The target was a DUF3392 domain-containing protein from Pseudomonas, possibly a single domain of it. Its site was almost entirely helical, mixing hydrophobic side chains with polar and charged ones.

Target sequence: MDYLLSLIAEASRWCRGHLAEIALALISTLLVMFGTEINNWMKQRLGNLPTFVRVPVLASASVSLYGAATTHLTPWVVKGLGQFNNYSLAPALLVGACLLGVLAERR

Starting minibinder, 65 residues: KKEEKKKKKIIIIIRAFLSAFLLALEAEELKKRGYNPEEVEKILQFTVAVEAHSAAFDLQLIDDD

Predicted complex (target, then binder):
Amino acid sequence: MDYLLSLIAEASRWCRGHLAEIALALISTLLVMFGTEINNWMKQRLGNLPTFVRVPVLASASVSLYGAATTHLTPWVVKGLGQFNNYSLAPALLVGACLLGVLAERR
Amino acid sequence: KKEEKKKKKIIIIIRAFLSAFLLALEAEELKKRGYNPEEVEKILQFTVAVEAHSAAFDLQLIDDD
Repeated sequence: MDYLLSLIAEASRWCRGHLAEIALALISTLLVMFGTEINNWMKQRLGNLPTFVRVPVLASASVSLYGAATTHLTPWVVKGLGQFNNYSLAPALLVGACLLGVLAERR
Repeated sequence: KKEEKKKKKIIIIIRAFLSAFLLALEAEELKKRGYNPEEVEKILQFTVAVEAHSAAFDLQLIDDD
């Protein structure tokens, strides 16, 4: 029992060394999925504007929104993942991957 | 036709994930090399935001078909 827990703890430590990178990638992926819905909504609202104005405005708004979201959500995601023990971290990542797969199929 | 659109969407999402992960790894390497962590983080956040917007726009173009 303790030997198995030691192996899991070492694997979790290795994942924790890459936790910030994994968190950023997950947040970015979620933003891409929500970004398609946000872009659709913004295109409907901006449909009254010429394409020359709509494209720069949409790009500027999206970059600002995505940058703010990653800056604010990354610490939250790191804190949340840090609260999982060595057993819970791997299941949490599996659930996240499954949810991303389901969202990709829905769309 | 609809199945092909879904596969293209999944590929774009996977590409976006990989790009964000690689950018985060590059930022960590730059910090280890002694570059200013504050400037490295700003460049990372900006680059990730630009990449995410590009991926979302590509997905939007596929949906508009």

All structures and binding effects were computed by a model, not measured. Each variant was made from the best design so far, called the reference, and compared with it.

## Variant 1: Q45H and A52L

Both replacements lay in binder helix 2, where the old contacts were unknown because the starting design could not be placed reliably on the target. Predicted target engagement improved, and this variant became the reference. H45 hydrogen-bonded to target T70, while L52 nestled among target S28, L31, V32 and Y66. Leucine probably filled space that alanine could not reach, though either replacement could have contributed.

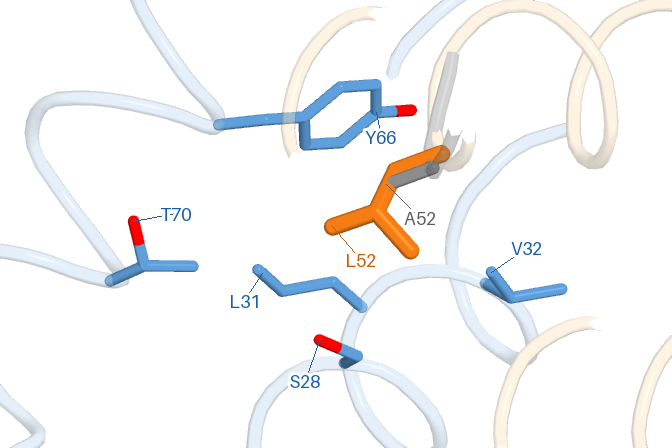
A52L beside target S28, L31, V32 and Y66, with the old side chain gray, the new one orange and target residues blue. The close-ups each come from a single predicted structure, whose polar contacts are dashed; the text goes by what most predictions agree on, which may be fewer bonds.

## Variant 2: V48Y and H53Y

In helix 2, V48 had rested on target L24, while H53 had touched target A59, S62 and Y66, hydrogen-bonding to S62. As a result of the two tyrosines, much predicted affinity was lost. No dependable binding mode emerged, perhaps because one or both rings crowded the interface.

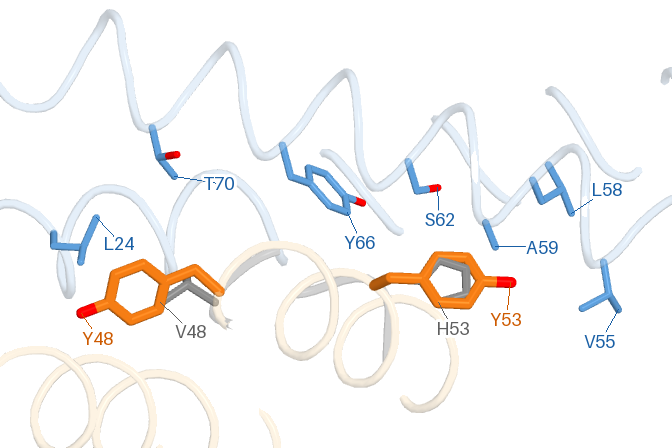
H53Y and V48Y with target L24, A59, S62 and Y66.

## Variant 3: A24N and H53N

Asparagine replaced both A24, which lay in helix 1 against target E21, and H53, the partner of target S62. With this pair, the binder was predicted to hold the target far less firmly. Its placement became uncertain. Asparagine can form hydrogen bonds, but may have offered too little packing surface at position 53.

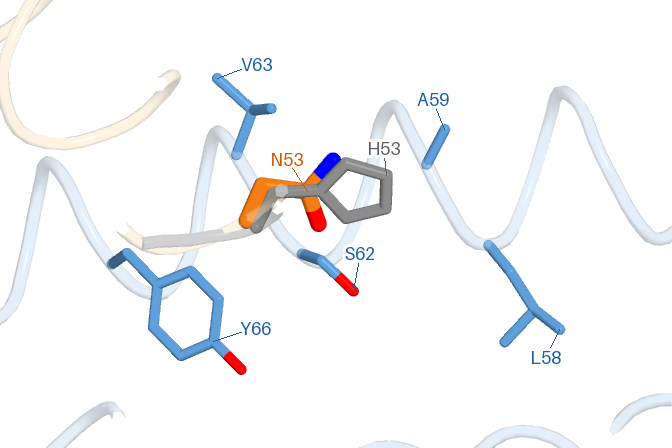
H53N with target A59, S62 and Y66.

## Variant 4: I13L and A49R

I13 in helix 1 had contacted target M33, and A49 in helix 2 had sat against target V63 and Y66. Modelled engagement fell far below that of the reference. The complex was poorly defined, plausibly because a long, charged arginine did not fit where a methyl group had been.

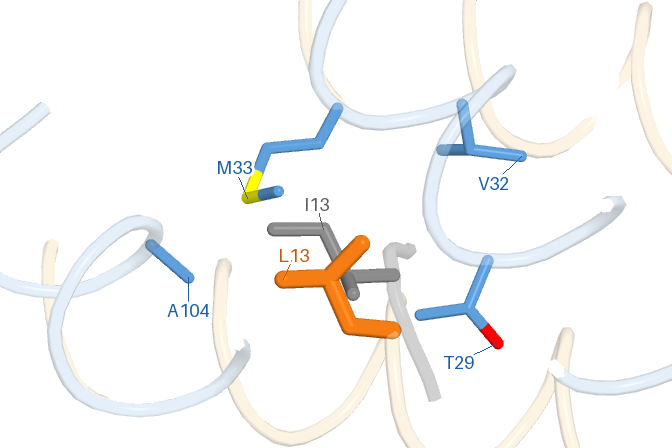
I13L with target V32, M33 and A104.

## Variant 5: E28N

E28 in helix 1 had placed its negative charge near that of target E21. Predicted affinity was essentially neither gained nor lost, so the reference stayed. N28 only grazed target E21, and the result suggested that the repulsion had cost little.

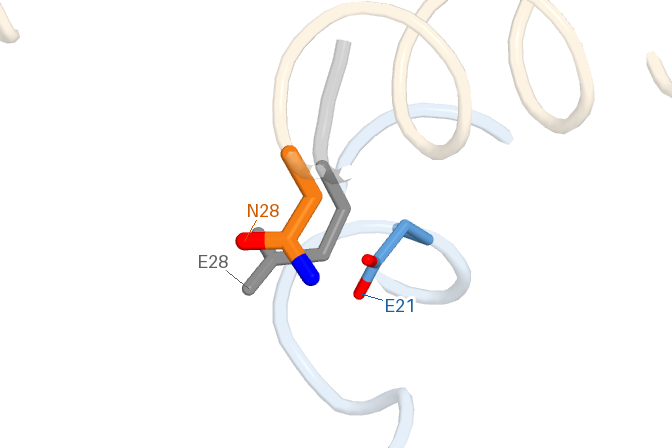
E28N with target E21.

## Variant 6: L44V and L52F

In helix 2, L44 had touched target L24, and L52 had occupied the patch around target L31 and V32. With these replacements, the binder's computed hold was much weaker. No reliable arrangement was found. Phenylalanine may have been too bulky for that patch, or valine too short to reach its partner.

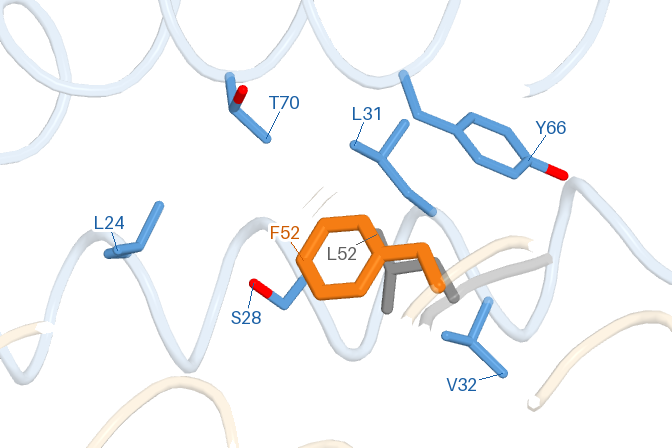
L52F with target S28, L31, V32 and Y66.

## Variant 7: F17Y and F21M

These helix 1 phenylalanines had met target A25 (from F17) and target W14, E21 and I22 (from F21). Predicted engagement was reduced relative to the reference. The binder's position was unresolved, but burying a hydroxyl or giving up a broad ring could each have been costly.

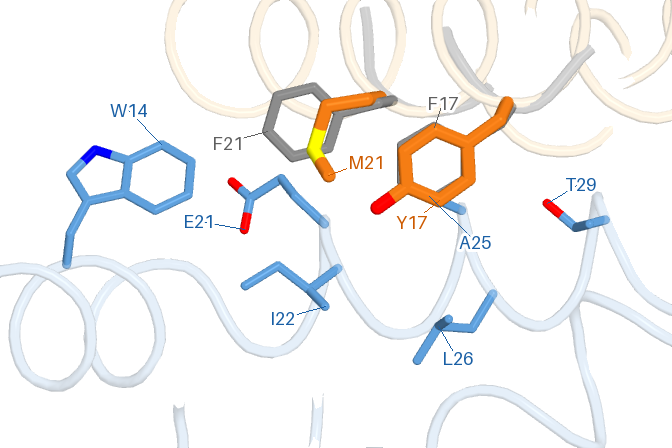
F21M and F17Y with target W14, E21, I22 and A25.

## Variant 8: S19R

S19 in helix 1 had made no lasting contact with the target. The replacement left expected affinity about where it was and was not kept. Arginine found no steady partner either, suggesting that the position lay outside the interface.

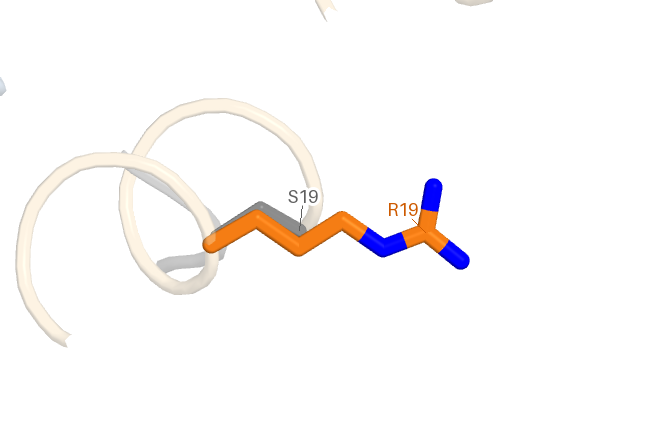
S19R, with no target residue near enough to be drawn.

## Variant 9: A24I and Q60V

A24 had lain against target E21, while Q60 in helix 2 had brushed target T36, N39, N40 and K43. With both replaced, the modelled binder held on far less firmly. It had no well-defined placement. Both new side chains are beta-branched, which helices tend to disfavor, and valine may have suited its polar surroundings poorly.

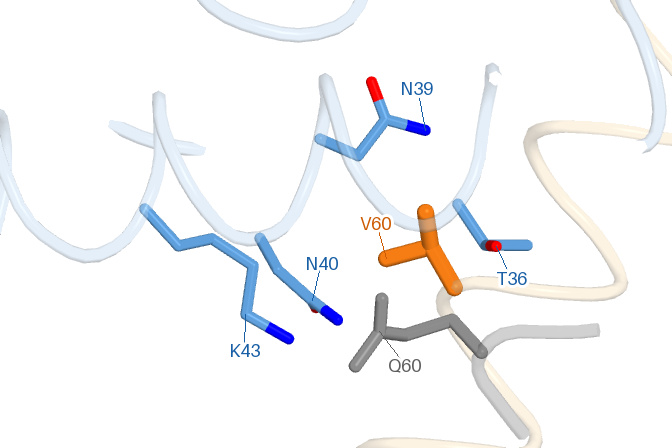
Q60V with target T36, N39, N40 and K43.

## Variant 10: K9R and L25F

In helix 1, K9 had skimmed target R107 and L25 had leaned on target E21. Computed engagement was comparable to that of the reference, which was retained. R9 remained marginal, F25 met target H18, and binder E28 now rested against target E21. Contacts seemed to have been traded without net benefit.

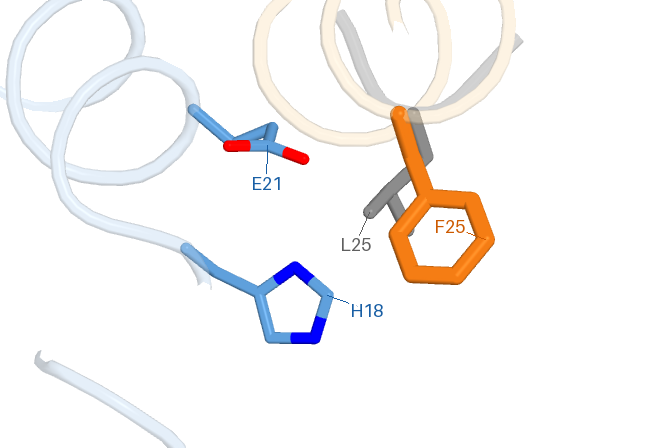
L25F with target H18 and E21.

## Variant 11: L52A and L59V

Two helix 2 leucines were shortened. Both had touched target V32, with L52 also reaching target S28, L31 and Y66. As a result, predicted affinity was lost. A52 kept only target Y66, V59 shifted to target T36, and binder A16 also left target V32. New contacts, from binder F17 to target L26 and a salt bridge from binder D64 to target K43, apparently could not make up for the missing packing.

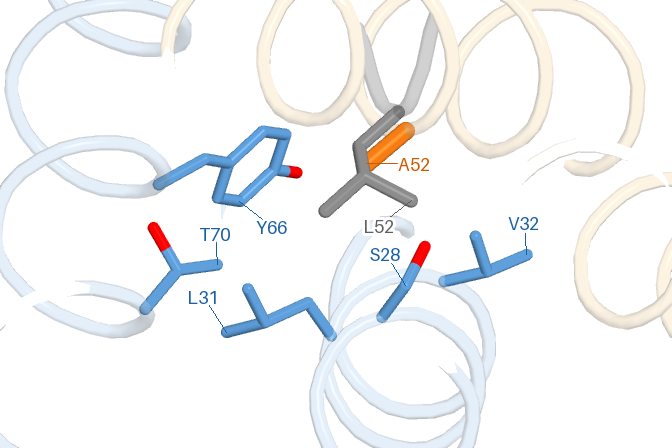
L52A with target S28, L31, V32 and Y66.

## Variant 12: F17Q and H53L

F17 had covered target A25, and H53 had hydrogen-bonded to target S62. With these replacements, the binder was expected to hold the target less firmly. It could not be positioned with confidence. A polar group on a nonpolar patch, or the loss of the hydrogen bond, might have been responsible.

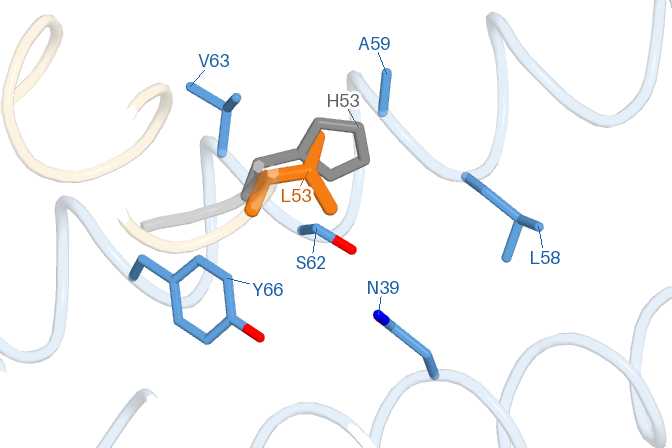
H53L with target A59, S62 and Y66.

## Variant 13: I13Y and H53R

I13 had touched only target M33, while H53 had met target A59, S62 and Y66. Predicted engagement improved, and both replacements entered the reference. Y13 spanned target V32, M33 and A104, and R53 kept histidine's packing partners without its hydrogen bond. Binder F17 also reached target L26, and binder D63 hydrogen-bonded to target T36. The bond to target S62 thus seemed dispensable, and broader packing may have helped, though neither replacement was tested alone.

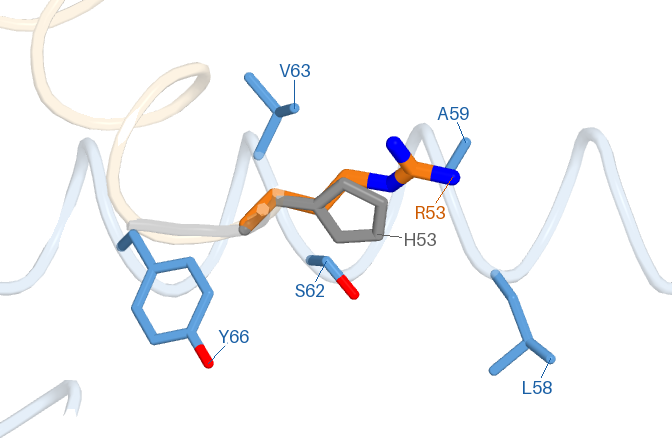
H53R with target A59, S62 and Y66.

## Variant 14: A24F and L44F

A24 and L44, on different helices, had contacted target E21 and L24 respectively. The two phenylalanines brought a large loss of computed affinity. F24 touched both target residues, but F44 had no steady partner. Binder F21, V48 and D63 lost their respective contacts with target W14, L24 and T36. The added bulk probably shifted the binder, outweighing new polar links from binder K6 and Q60 to target E105 and N40.

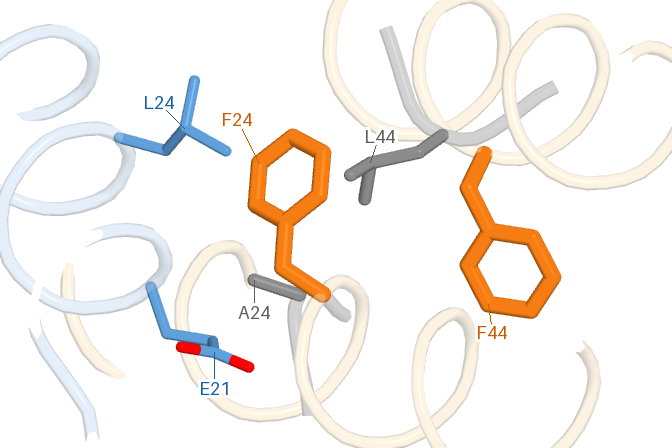
A24F and L44F with target E21 and L24.

## Variant 15: K9Q and V50S

In this reference, K9 had hydrogen-bonded to the backbone of target R107, and V50 in helix 2 had pressed against target V63. With both replaced, the predicted hold was less firm. Each new residue scarcely reached its partner, and binder H45 lost target T71, although binder K6 bonded to the backbone of target A104. Either weakened contact could have explained the decline.

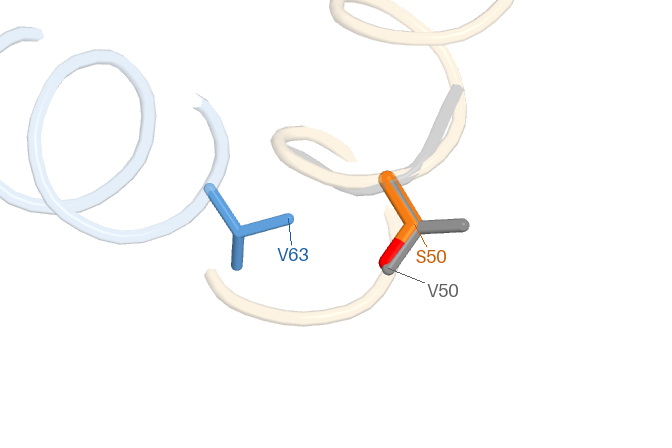
V50S with target V63.

## Variant 16: Y13M and F46Q

Y13 had covered target V32, M33 and A104, and F46 in helix 2 had lain on target V63. Modelled engagement was sharply reduced. M13 and binder A16 both lacked contact with target V32, and Q46 found no stable partner. Binder L59 gained target T36 and binder D64 paired with target K43, but these apparently did not offset removing two aromatic rings.

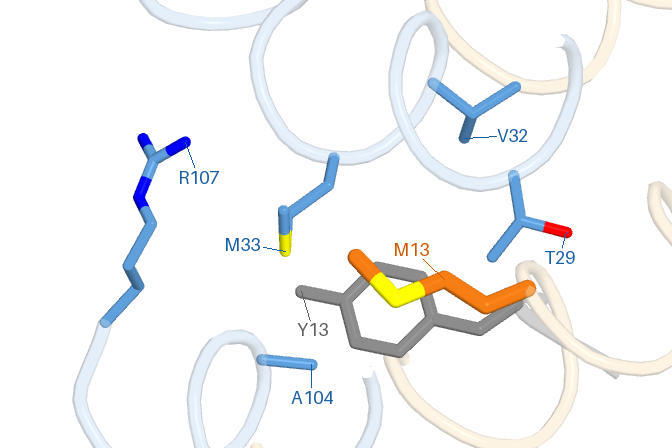
Y13M with target V32, M33 and A104.

## Variant 17: F57L and D65N

F57 in helix 2 had lightly touched target N39, while the terminal D65 had no regular partner. As a result of the pair, predicted affinity was gained, making this the reference. Neither new residue added contacts, but binder Q60 now hydrogen-bonded to target N39 and N40. The benefit may therefore have been indirect, and could have come from either replacement.

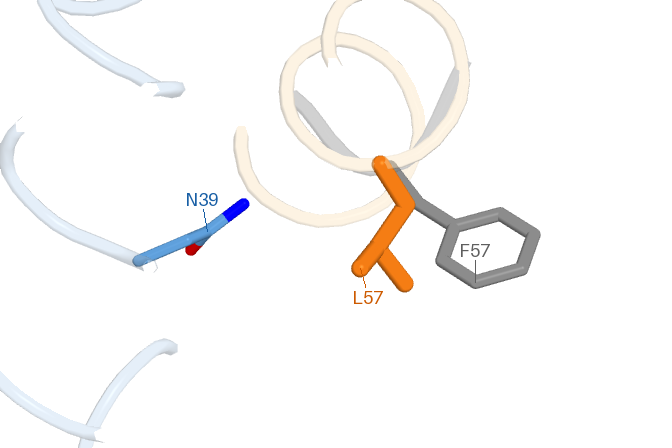
F57L with target N39.

## Variant 18: L52A

L52, seated among target S28, L31, V32 and Y66, was now replaced on its own. With alanine, the binder was predicted to hold the target far less firmly. A52 retained only target Y66, and binder A20, H45 and D63 lost contacts with target L24, T71 and T36 respectively. Leucine probably served as an anchor that also steadied distant parts of the interface.

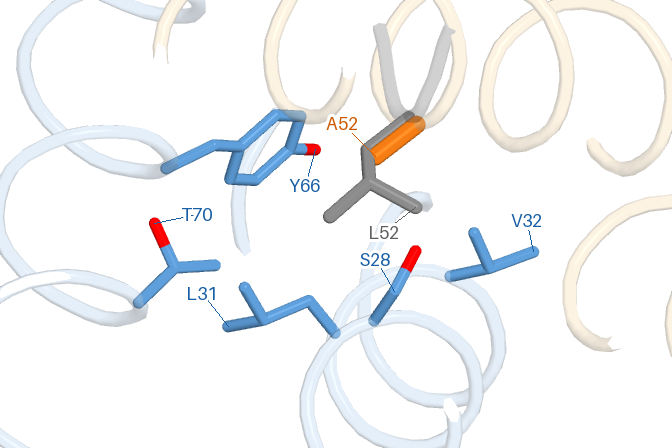
L52A with target S28, L31, V32 and Y66.

## Variant 19: K1S

K1, in the loop at the binder's N terminus, had no persistent target contact. Computed engagement improved relative to the reference, and the replacement was kept. S1 had no such contact either, so the contacts did not explain the gain.

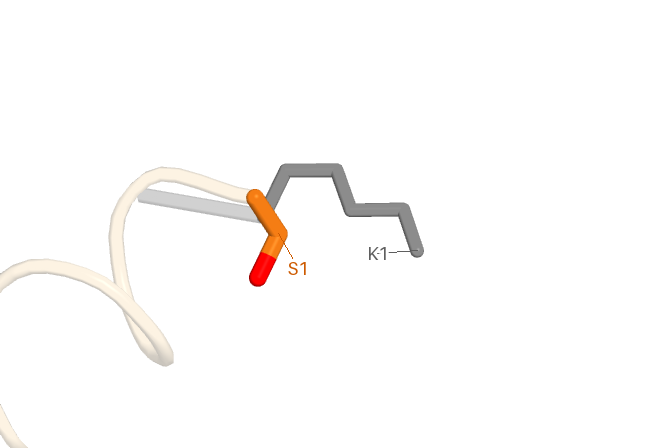
K1S, with no target residue close enough to be shown.

## What the predictions favored

Variant 19 was the best design, carrying K1S, I13Y, Q45H, A52L, H53R, F57L and D65N. Its interface was confidently modelled, and its predicted binding far exceeded that of the start.

Final sequence: SKEEKKKKKIIIYIRAFLSAFLLALEAEELKKRGYNPEEVEKILHFTVAVELRSAALDLQLIDDN

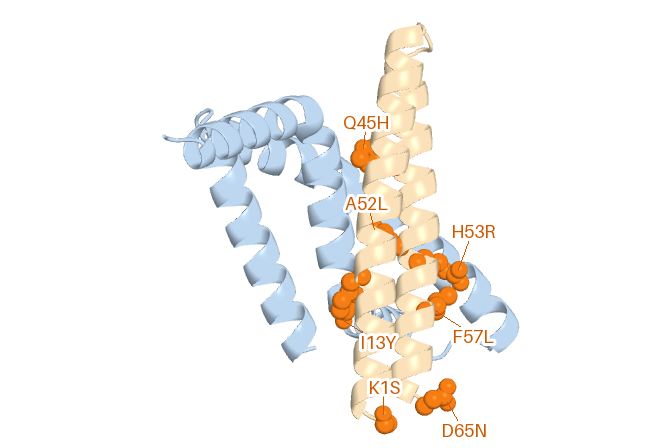
The final complex, with the target pale blue, the binder pale orange and side chains that differ from the start as orange spheres.

The predictions favored a largely hydrophobic face built from both binder helices. The clearest preference was for leucine at position 52, against target S28, L31, V32 and Y66. Most other evidence came from paired replacements and was less certain. It supported aromatic rings at binder positions 13, 17, 21 and 46, aliphatic side chains at 44, 48, 50 and 59, and small alanines at 24 and 49. Position 53 accommodated histidine or arginine, both polar yet able to pack. Around this core, binder H45 hydrogen-bonded to target T70, binder Q60 to target N39 and N40, and binder D63 to target T36.

The predictions argued against shrinking L52 and, more tentatively, against enlarging A24 or A49, placing rings at 44, 48 or 52, or presenting polar side chains to target V63. New salt bridges did not rescue variants that had given up hydrophobic packing.